# Minibinder design against a bacterial nuclear transport factor 2 family protein

The target is a nuclear transport factor 2 family protein from bacteria.

Target sequence: MKSNKELVTAFAKTWNNLDSSFIRDLLDPDFHYASQWVLDEIKNKEDYLSYLDKKLQAISNSGTRLIAELGEHENKYCLVLNQIQNGRANKVTFLIETKNGKLLRADTCMIPDPKEIKMLNIIPK

Starting binder sequence: LGRVFDGLSREGVIEVIMEHLKPSVKAKFERYVREHGKPSWEENRELAEEIKAIVLQELKEAFPSKTMEELKEDVREAARRLMLQGKYF

In silico complex, binder last:
Amino acid sequence: MKSNKELVTAFAKTWNNLDSSFIRDLLDPDFHYASQWVLDEIKNKEDYLSYLDKKLQAISNSGTRLIAELGEHENKYCLVLNQIQNGRANKVTFLIETKNGKLLRADTCMIPDPKEIKMLNIIPK
Amino acid sequence: LGRVFDGLSREGVIEVIMEHLKPSVKAKFERYVREHGKPSWEENRELAEEIKAIVLQELKEAFPSKTMEELKEDVREAARRLMLQGKYF
Repeated sequence: MKSNKELVTAFAKTWNNLDSSFIRDLLDPDFHYASQWVLDEIKNKEDYLSYLDKKLQAISNSGTRLIAELGEHENKYCLVLNQIQNGRANKVTFLIETKNGKLLRADTCMIPDPKEIKMLNIIPK
Repeated sequence: LGRVFDGLSREGVIEVIMEHLKPSVKAKFERYVREHGKPSWEENRELAEEIKAIVLQELKEAFPSKTMEELKEDVREAARRLMLQGKYF
């Protein structure tokens, strides 16, 4: 059974390698993704993977560099995603919930702001 | 938002929503923090649902000729386009 840190690390590798295979077998069937920015959500694993694969392809095609780094918030592991395009950095907090060795939920957050995250200086590849 | 839009095609409605959605949501989260302090992780999910309801009602007032069901579909399409733009995850 994978730990919370191992599960969050696998999600970081997904972003850092633009490859959903790192989490495909770690997502709970009822995985729930939500974005605070646009107030929308995806309520199952299959739909999330479809969206994620399109998103990863769009990032790959855009020439954007993406760095997912581990952090902690409220004593739980999370990610800060740093999207760098044309020398400009755009950071967002990516909170992850786990249960029974599976990824249960992820949120792209407006709050907490990335500046509020305790960064661990770990960028998994 | 705060203004009424009439006579737009569905695509025009979606474009207006895409332009206003993120700023409206951001303003509401910022107001909450200013007035109440930063929510905990669990409180934040409840806050996000409350903000969703407020924004949806504001959009219904901005597009009074749309049914709520039609508006929810347009918001979902606008949100999905914004999610895929590579800038927000």

All structures here are computer models of the binder with its target, and the binding outcomes are predicted from them, not measured.

## 1. Leu21Glu

Leu21Glu is inferior by the score to the starting design, which remains the reference. Leu21, in the binder's first helix, rests against target Val38. Glutamate still reaches that valine, but neighboring binder Lys22 loses touch with it. Placing a carboxylate against a nonpolar side chain is the likely cost.

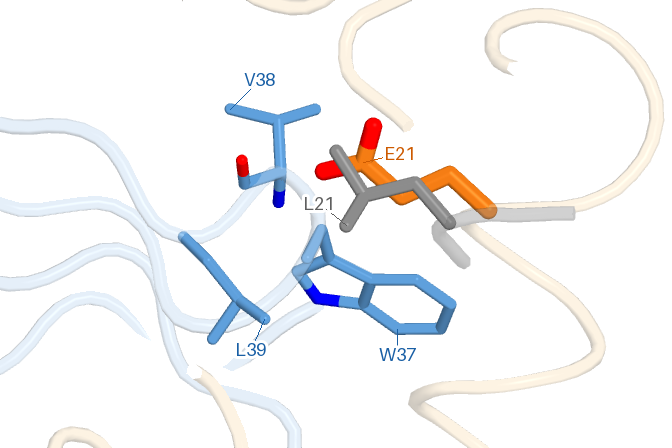
Leu21Glu beside target Trp37, Val38 and Leu39, with the old side chain in gray, the new one in orange and target residues in blue. Each close-up shows one of several predicted models, with close polar atoms joined by dashes; the text follows the consensus of the predictions, so the two can differ.

## 2. Met83Ile

By the score, Met83Ile is inferior to the reference. From the binder's third helix, Met83 reaches target Tyr33, Val38, Asp40, Ile42 and Tyr51, while its backbone hydrogen-bonds to Tyr51 and Lys55. Isoleucine keeps only the Val38 and Tyr51 packing and the bond to Lys55. This partly aromatic site seems to suit a long, flexible side chain better than a short, branched one.

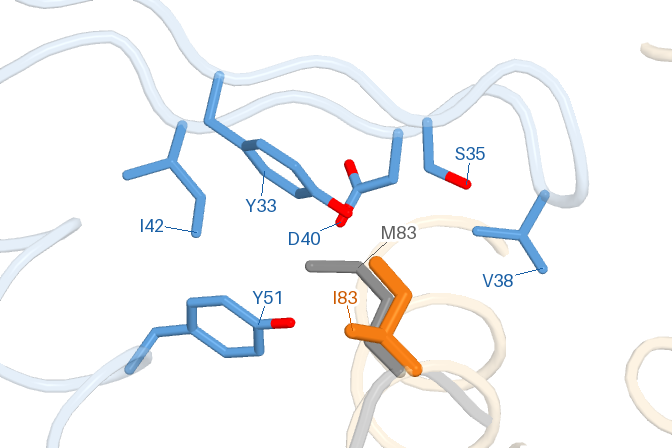
Met83Ile with target Tyr33, Val38, Asp40, Ile42 and Tyr51.

## 3. Ala48Met

Ala48Met is superior by the score and becomes the reference. Ala48, in the binder's second helix, only grazes target Leu39. Methionine extends along target Ala34, Ser35, Gln36, Leu39 and Asp40, and binder Ile51 now meets Leu39 too. The longer nonpolar side chain probably fills space that alanine leaves empty, outweighing the loss of contact between binder Leu21 and Lys22 and target Val38.

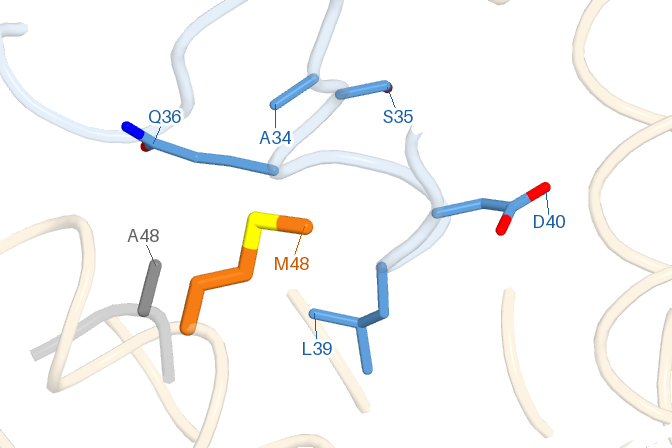
Ala48Met with target Ala34, Ser35, Gln36, Leu39 and Asp40.

## 4. Trp41Met/Ala79Arg/Met83Trp

The variant Trp41Met/Ala79Arg/Met83Trp scores as inferior and is dropped. In the second helix, binder Trp41 lies across target Leu95, Ile96, Glu97 and Asp107 and hydrogen-bonds to Asp107. Methionine retains only the packing with Leu95 and Asp107.

The other edits add contacts: binder Arg79 hydrogen-bonds to the backbone of target Val38, and binder Trp83 spreads over target Tyr33, Ser35, Ile42 and their neighbors. Meanwhile, binder Leu82 loses target Val38. Either the missing ring at 41 or crowding by the larger residues could be responsible.

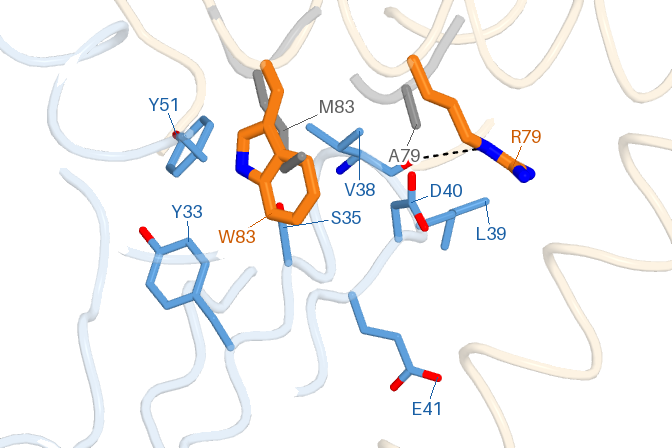
Met83Trp and Ala79Arg with target Tyr33, Ser35, Val38, Asp40 and Tyr51.

## 5. Asn44Gln/Glu49Arg/Phe89Ile

With Asn44Gln/Glu49Arg/Phe89Ile, the binder is superior by the score, and all three edits pass into the reference. In the second helix, binder Gln44 keeps asparagine's hydrogen bond to the backbone of target Ile111, and its longer side chain adds one to target Gln36. Binder Glu49 sits near the like-charged target Glu41; arginine removes that pairing without making a lasting contact itself.

At the binder's C-terminus, Ile89 keeps target Leu66, Leu81 and Gln83 but gives up phenylalanine's contacts with Trp15, Lys55, Val92 and Thr108 and its backbone bonds to Tyr33 and Ser35. The new hydrogen bond and the relief of repulsion are plausible benefits, though no edit can be credited separately.

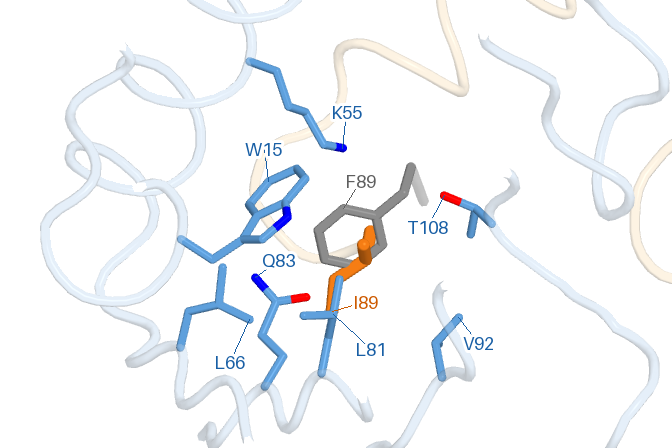
Phe89Ile with target Trp15, Leu66, Leu81, Gln83, Val92 and Thr108.

## 6. Met18Ile/Met83Arg/Ile89Phe

Met18Ile/Met83Arg/Ile89Phe is level with the reference and is not adopted. Binder position 18 stays clear of the target. Binder Arg83 trades methionine's contact with target Tyr33 for a salt bridge to Asp40, and its long stem still lies against Val38, Ile42 and Tyr51. Binder Phe89 regains target Trp15, Val92 and Thr108 but loses Leu66. The edits may each be tolerated, or their effects may cancel.

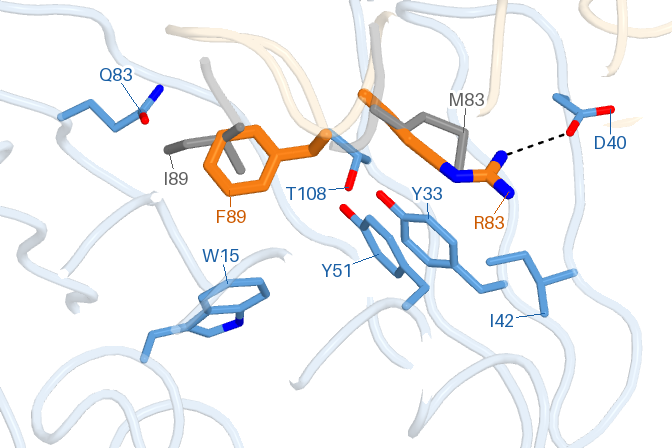
Ile89Phe and Met83Arg with target Trp15, Tyr33, Asp40, Ile42, Tyr51 and Thr108.

## 7. Ile89Leu

Ile89Leu leaves the score essentially unchanged, so Ile89 stays. Leucine meets the same target residues, Leu66, Leu81 and Gln83, and adds Val92, while binder Tyr88 loses its backbone bond to Gln83. This largely hydrophobic site appears to accept either shape.

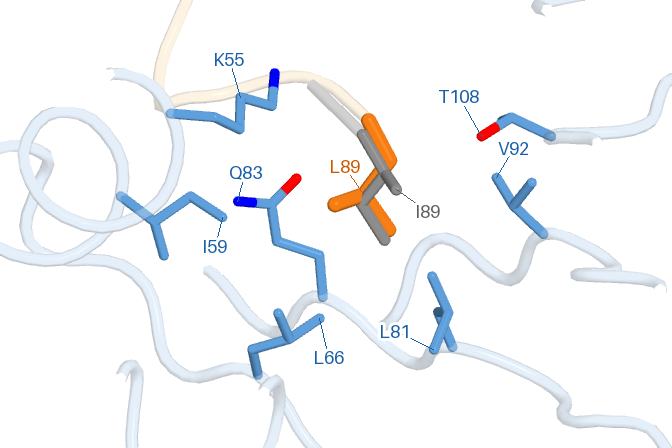
Ile89Leu with target Leu66, Leu81, Gln83 and Val92.

## 8. Arg45Ser/Leu84Asn/Gln85Asn

The score rates Arg45Ser/Leu84Asn/Gln85Asn inferior to the reference. In the second helix, binder Arg45 forms a salt bridge with target Glu97, which serine is neither long enough nor charged to make. At the end of the third helix, binder Leu84 leans on target Tyr51 and Lys54, whereas polar asparagine only brushes them. Binder Asn85 preserves the backbone bond to target Lys55, so the first two edits are the likelier causes.

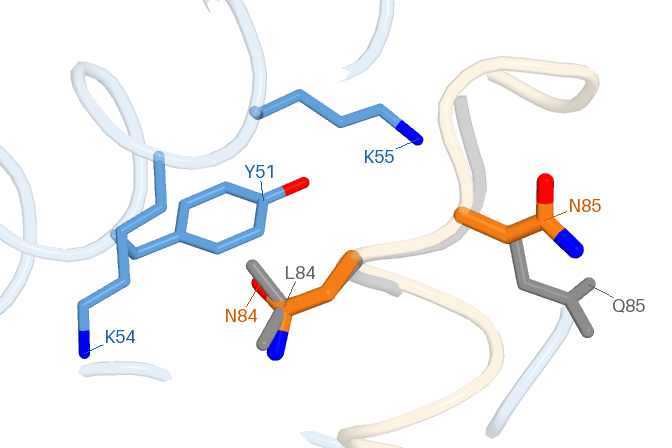
Leu84Asn and Gln85Asn with target Tyr51, Lys54 and Lys55.

## 9. Val33Phe/Ala79Phe/Tyr88Glu

Val33Phe/Ala79Phe/Tyr88Glu is far inferior by the score. Binder Phe33 touches target Ile111, as valine does. Binder Phe79 adds target Leu39 to alanine's contacts with Val38 and Asp40, while binder Leu21, Lys22 and Val25 lose their contacts with target Val38 and Trp37. In the tail, binder Glu88 meets target Trp37 and keeps the backbone bond to Lys55 but not to Gln83.

A ring at 79 may crowd the target loop, or the tail may need its tyrosine; this variant cannot distinguish the two.

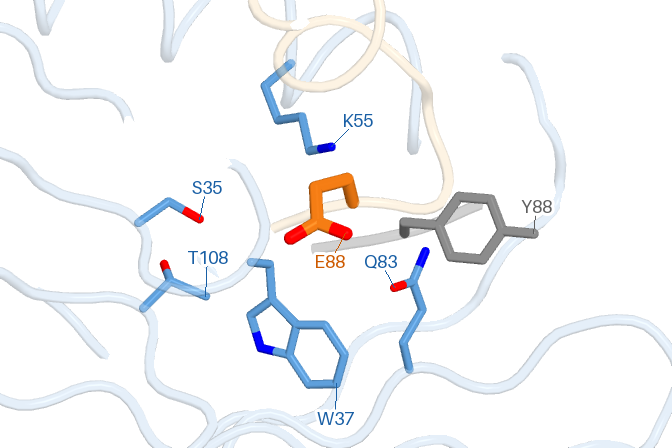
Tyr88Glu with target Ser35, Trp37, Lys55, Gln83 and Thr108.

## 10. Lys22Leu/Phe29Leu/Ala79Val

By the score, Lys22Leu/Phe29Leu/Ala79Val is inferior by a wide margin. In the first helix, the binder's residue 22 switches from target Val38 to Trp37, and Leu29 keeps target Met110 and Ile111 but lacks phenylalanine's reach to Gln36. Binder Val79 has the same partners as alanine. Binder Met48 also loses target Ala34 and Leu39, suggesting that the edits together loosen the fit around this stretch of the target.

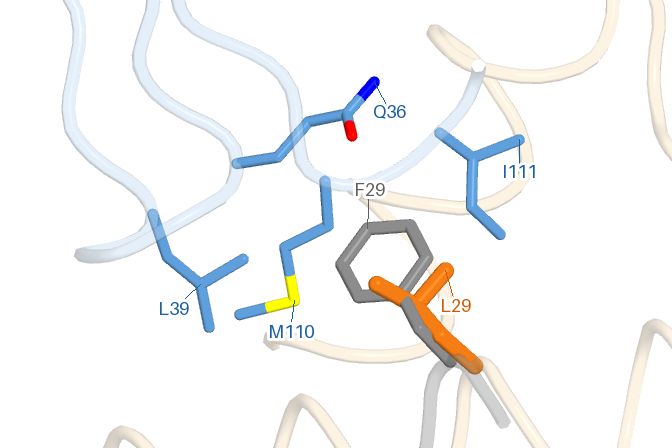
Phe29Leu with target Gln36, Leu39, Met110 and Ile111.

## 11. Arg76His

Arg76His scores about the same as the reference and is not kept. In the binder's third helix, histidine replaces arginine's salt bridge to target Asp40 with a hydrogen bond. A positive charge here seems dispensable, perhaps because binder Arg80 also pairs with Asp40.

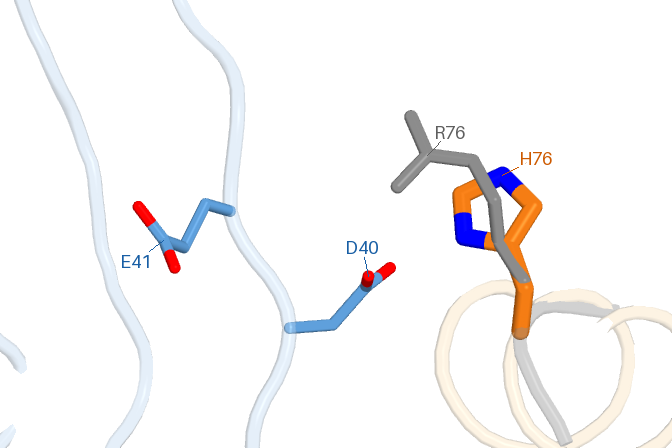
Arg76His with target Asp40 and Glu41.

## 12. Glu30Ile

Glu30Ile makes no appreciable difference to the score, and the reference stands. Neither side chain at this first-helix position holds a contact with the target. The salt bridge between binder Arg76 and target Asp40 disappears at no evident cost.

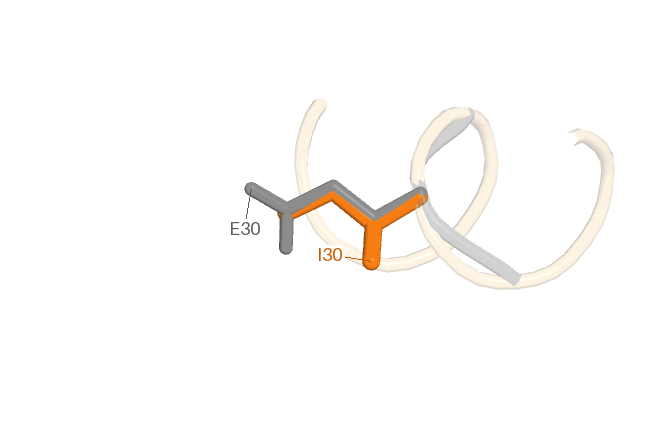
Glu30Ile, with no target residue near enough to be drawn.

## 13. Val75Phe

The score cannot separate Val75Phe from the reference, so Val75 remains. Valine, in the binder's third helix, makes no regular contact with the target, while phenylalanine reaches target Leu39. That gain may be offset by the loss of hydrogen bonds from binder Trp41 to target Asp107 and from binder Gln44 to target Ile111.

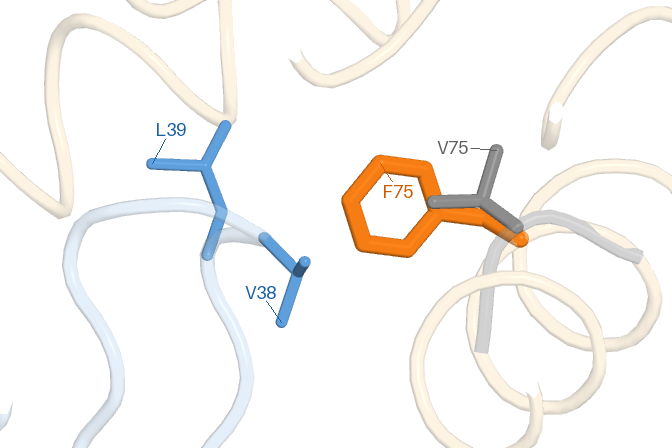
Val75Phe with target Val38 and Leu39.

## 14. Val25Phe/Lys87Ser/Tyr88Thr

For Val25Phe/Lys87Ser/Tyr88Thr, the result is far inferior by the score. Binder Val25 fits against target Trp37 and Leu39, but the bulkier phenylalanine meets only Leu39. In the tail, binder Ser87 is as peripheral as the lysine, Thr88 keeps the backbone bonds to target Lys55 and Gln83, and Ile89 loses target Leu81.

These modest contact changes do not explain so large a drop. As in variant 9, binder Tyr88 is replaced, which hints at a role for its ring without isolating it.

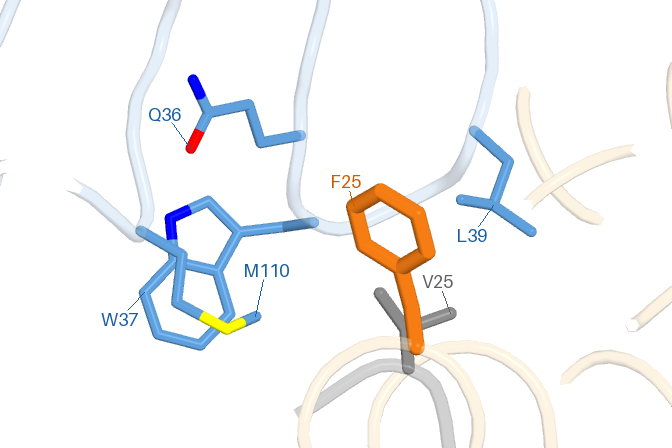
Val25Phe with target Gln36, Trp37, Leu39 and Met110.

## 15. Glu42Arg

Glu42Arg is on a par with the reference and is set aside. Neither residue at this second-helix position engages the target, which probably explains why reversing the charge matters little. The bonds from binder Trp41 to target Asp107 and from binder Gln44 to target Ile111 again drop out without a clear penalty.

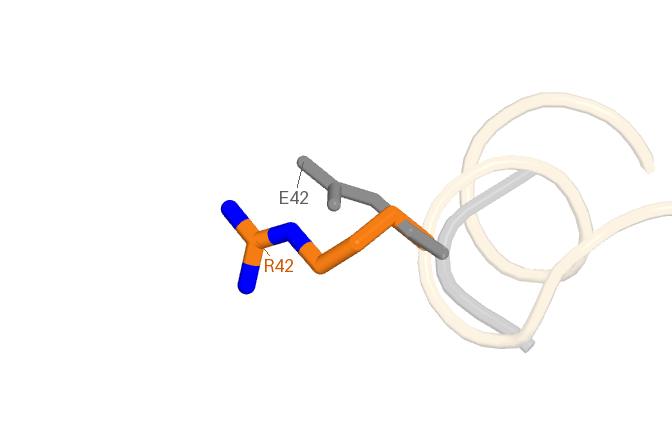
Glu42Arg, with no target residue within drawing range.

## 16. Leu1Met

With Leu1Met the score hardly moves, and Leu1 is retained. The binder's N-terminal residue stays off the interface in both forms, so little effect is expected from exchanging one nonpolar side chain for another.

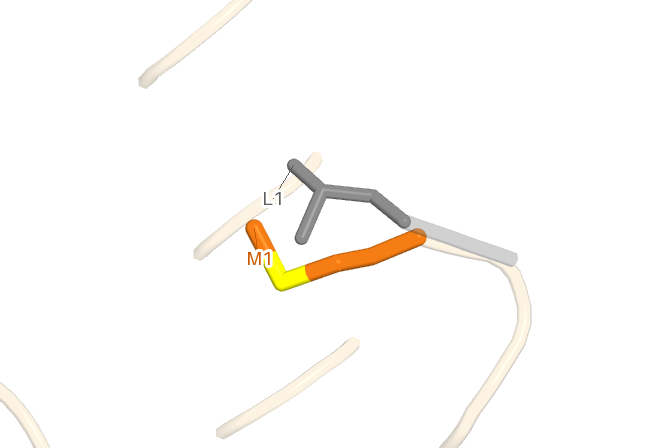
Leu1Met, with no target residue close enough to appear.

## 17. Pro39Leu

Pro39Leu is comparable to the reference by the score and is not carried forward. In the loop before the binder's second helix, proline and leucine both touch target Ile111. Binder Lys38 loses its salt bridge with target Glu116, while binder Val55 gains contact with the target's Leu39. Neither the proline ring nor that salt bridge appears essential.

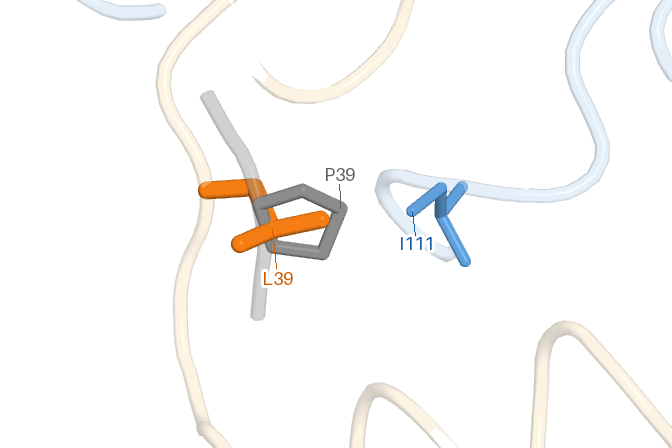
Pro39Leu with target Ile111.

## 18. Arg45Leu/Arg80Ile/Gln85Leu

Arg45Leu/Arg80Ile/Gln85Leu comes out inferior by the score, leaving the reference unchanged. Binder Leu45 rests against target Glu41 and cannot form arginine's salt bridge to Glu97. Binder Ile80 gives up the salt bridge to target Asp40 and the hydrogen bond to the Glu41 backbone. Binder Leu85 keeps the backbone bond to target Lys55.

Putting nonpolar side chains opposite acidic target residues is the probable cost, and a new salt bridge from binder Arg49 to target Glu41 does not make up for it.

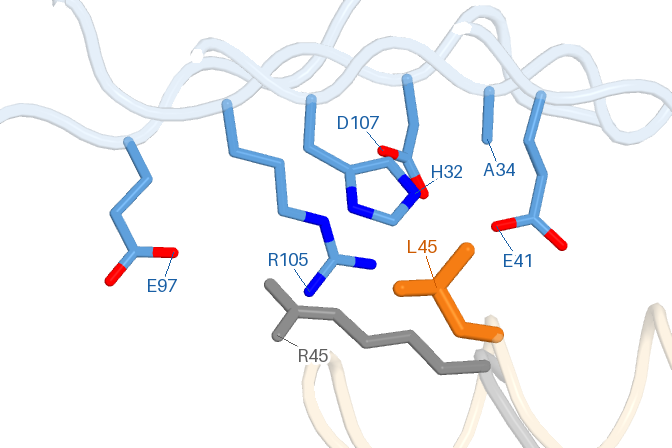
Arg45Leu with target Glu41, Glu97, Arg105 and Asp107.

## The best design

Variant 5 is the best overall, carrying Asn44Gln/Ala48Met/Glu49Arg/Phe89Ile. By the score it is far superior to the starting design, and its interface is predicted with confidence.

Final binder sequence: LGRVFDGLSREGVIEVIMEHLKPSVKAKFERYVREHGKPSWEEQRELMREIKAIVLQELKEAFPSKTMEELKEDVREAARRLMLQGKYI

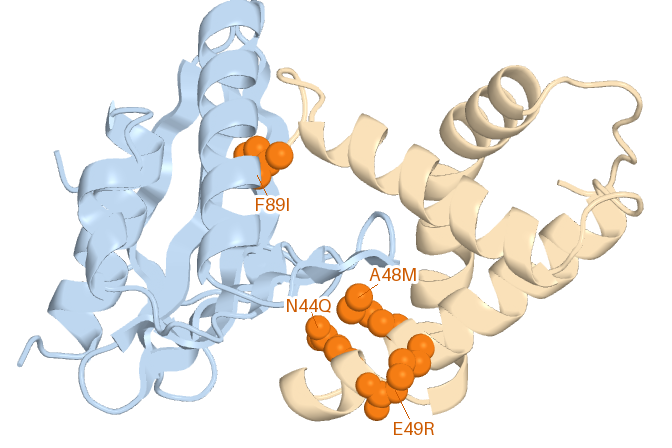
The whole final complex, with the target in pale blue, the binder in pale orange and the side chains that differ from the start as orange spheres.

## What this target wants from a binder

The predictions favor a close, mostly nonpolar fit around the target stretch from Ala34 to Asp40, which all three binder helices contact. Single edits support a long side chain such as methionine at binder position 48, leucine over glutamate at 21, and methionine over isoleucine at 83, facing target Tyr33, Ile42 and Tyr51.

Evidence from combined edits is less direct. It favors keeping binder Val25 and Ala79 small beside the target loop, aromatic rings at 29, 41 and 88, and Leu84 against target Tyr51. Binder position 89 accepts isoleucine or leucine beside target Leu66 and Leu81, and phenylalanine is tolerated in combination.

Among polar residues, the models favor binder Arg45 opposite target Glu97 and binder Arg80 opposite target Asp40. Glutamine at 44 and the removal of the acid at 49 belong to a superior variant, though neither is tested alone. The edits tried at binder positions 1, 30, 39, 42, 75 and 76 change little.

The predictions argue against an acid at 21 facing target Val38, a short branched residue at 83, and probably added bulk at 25 or 79 or loss of the arginines at 45 and 80. Extra contacts alone do not ensure stronger predicted binding.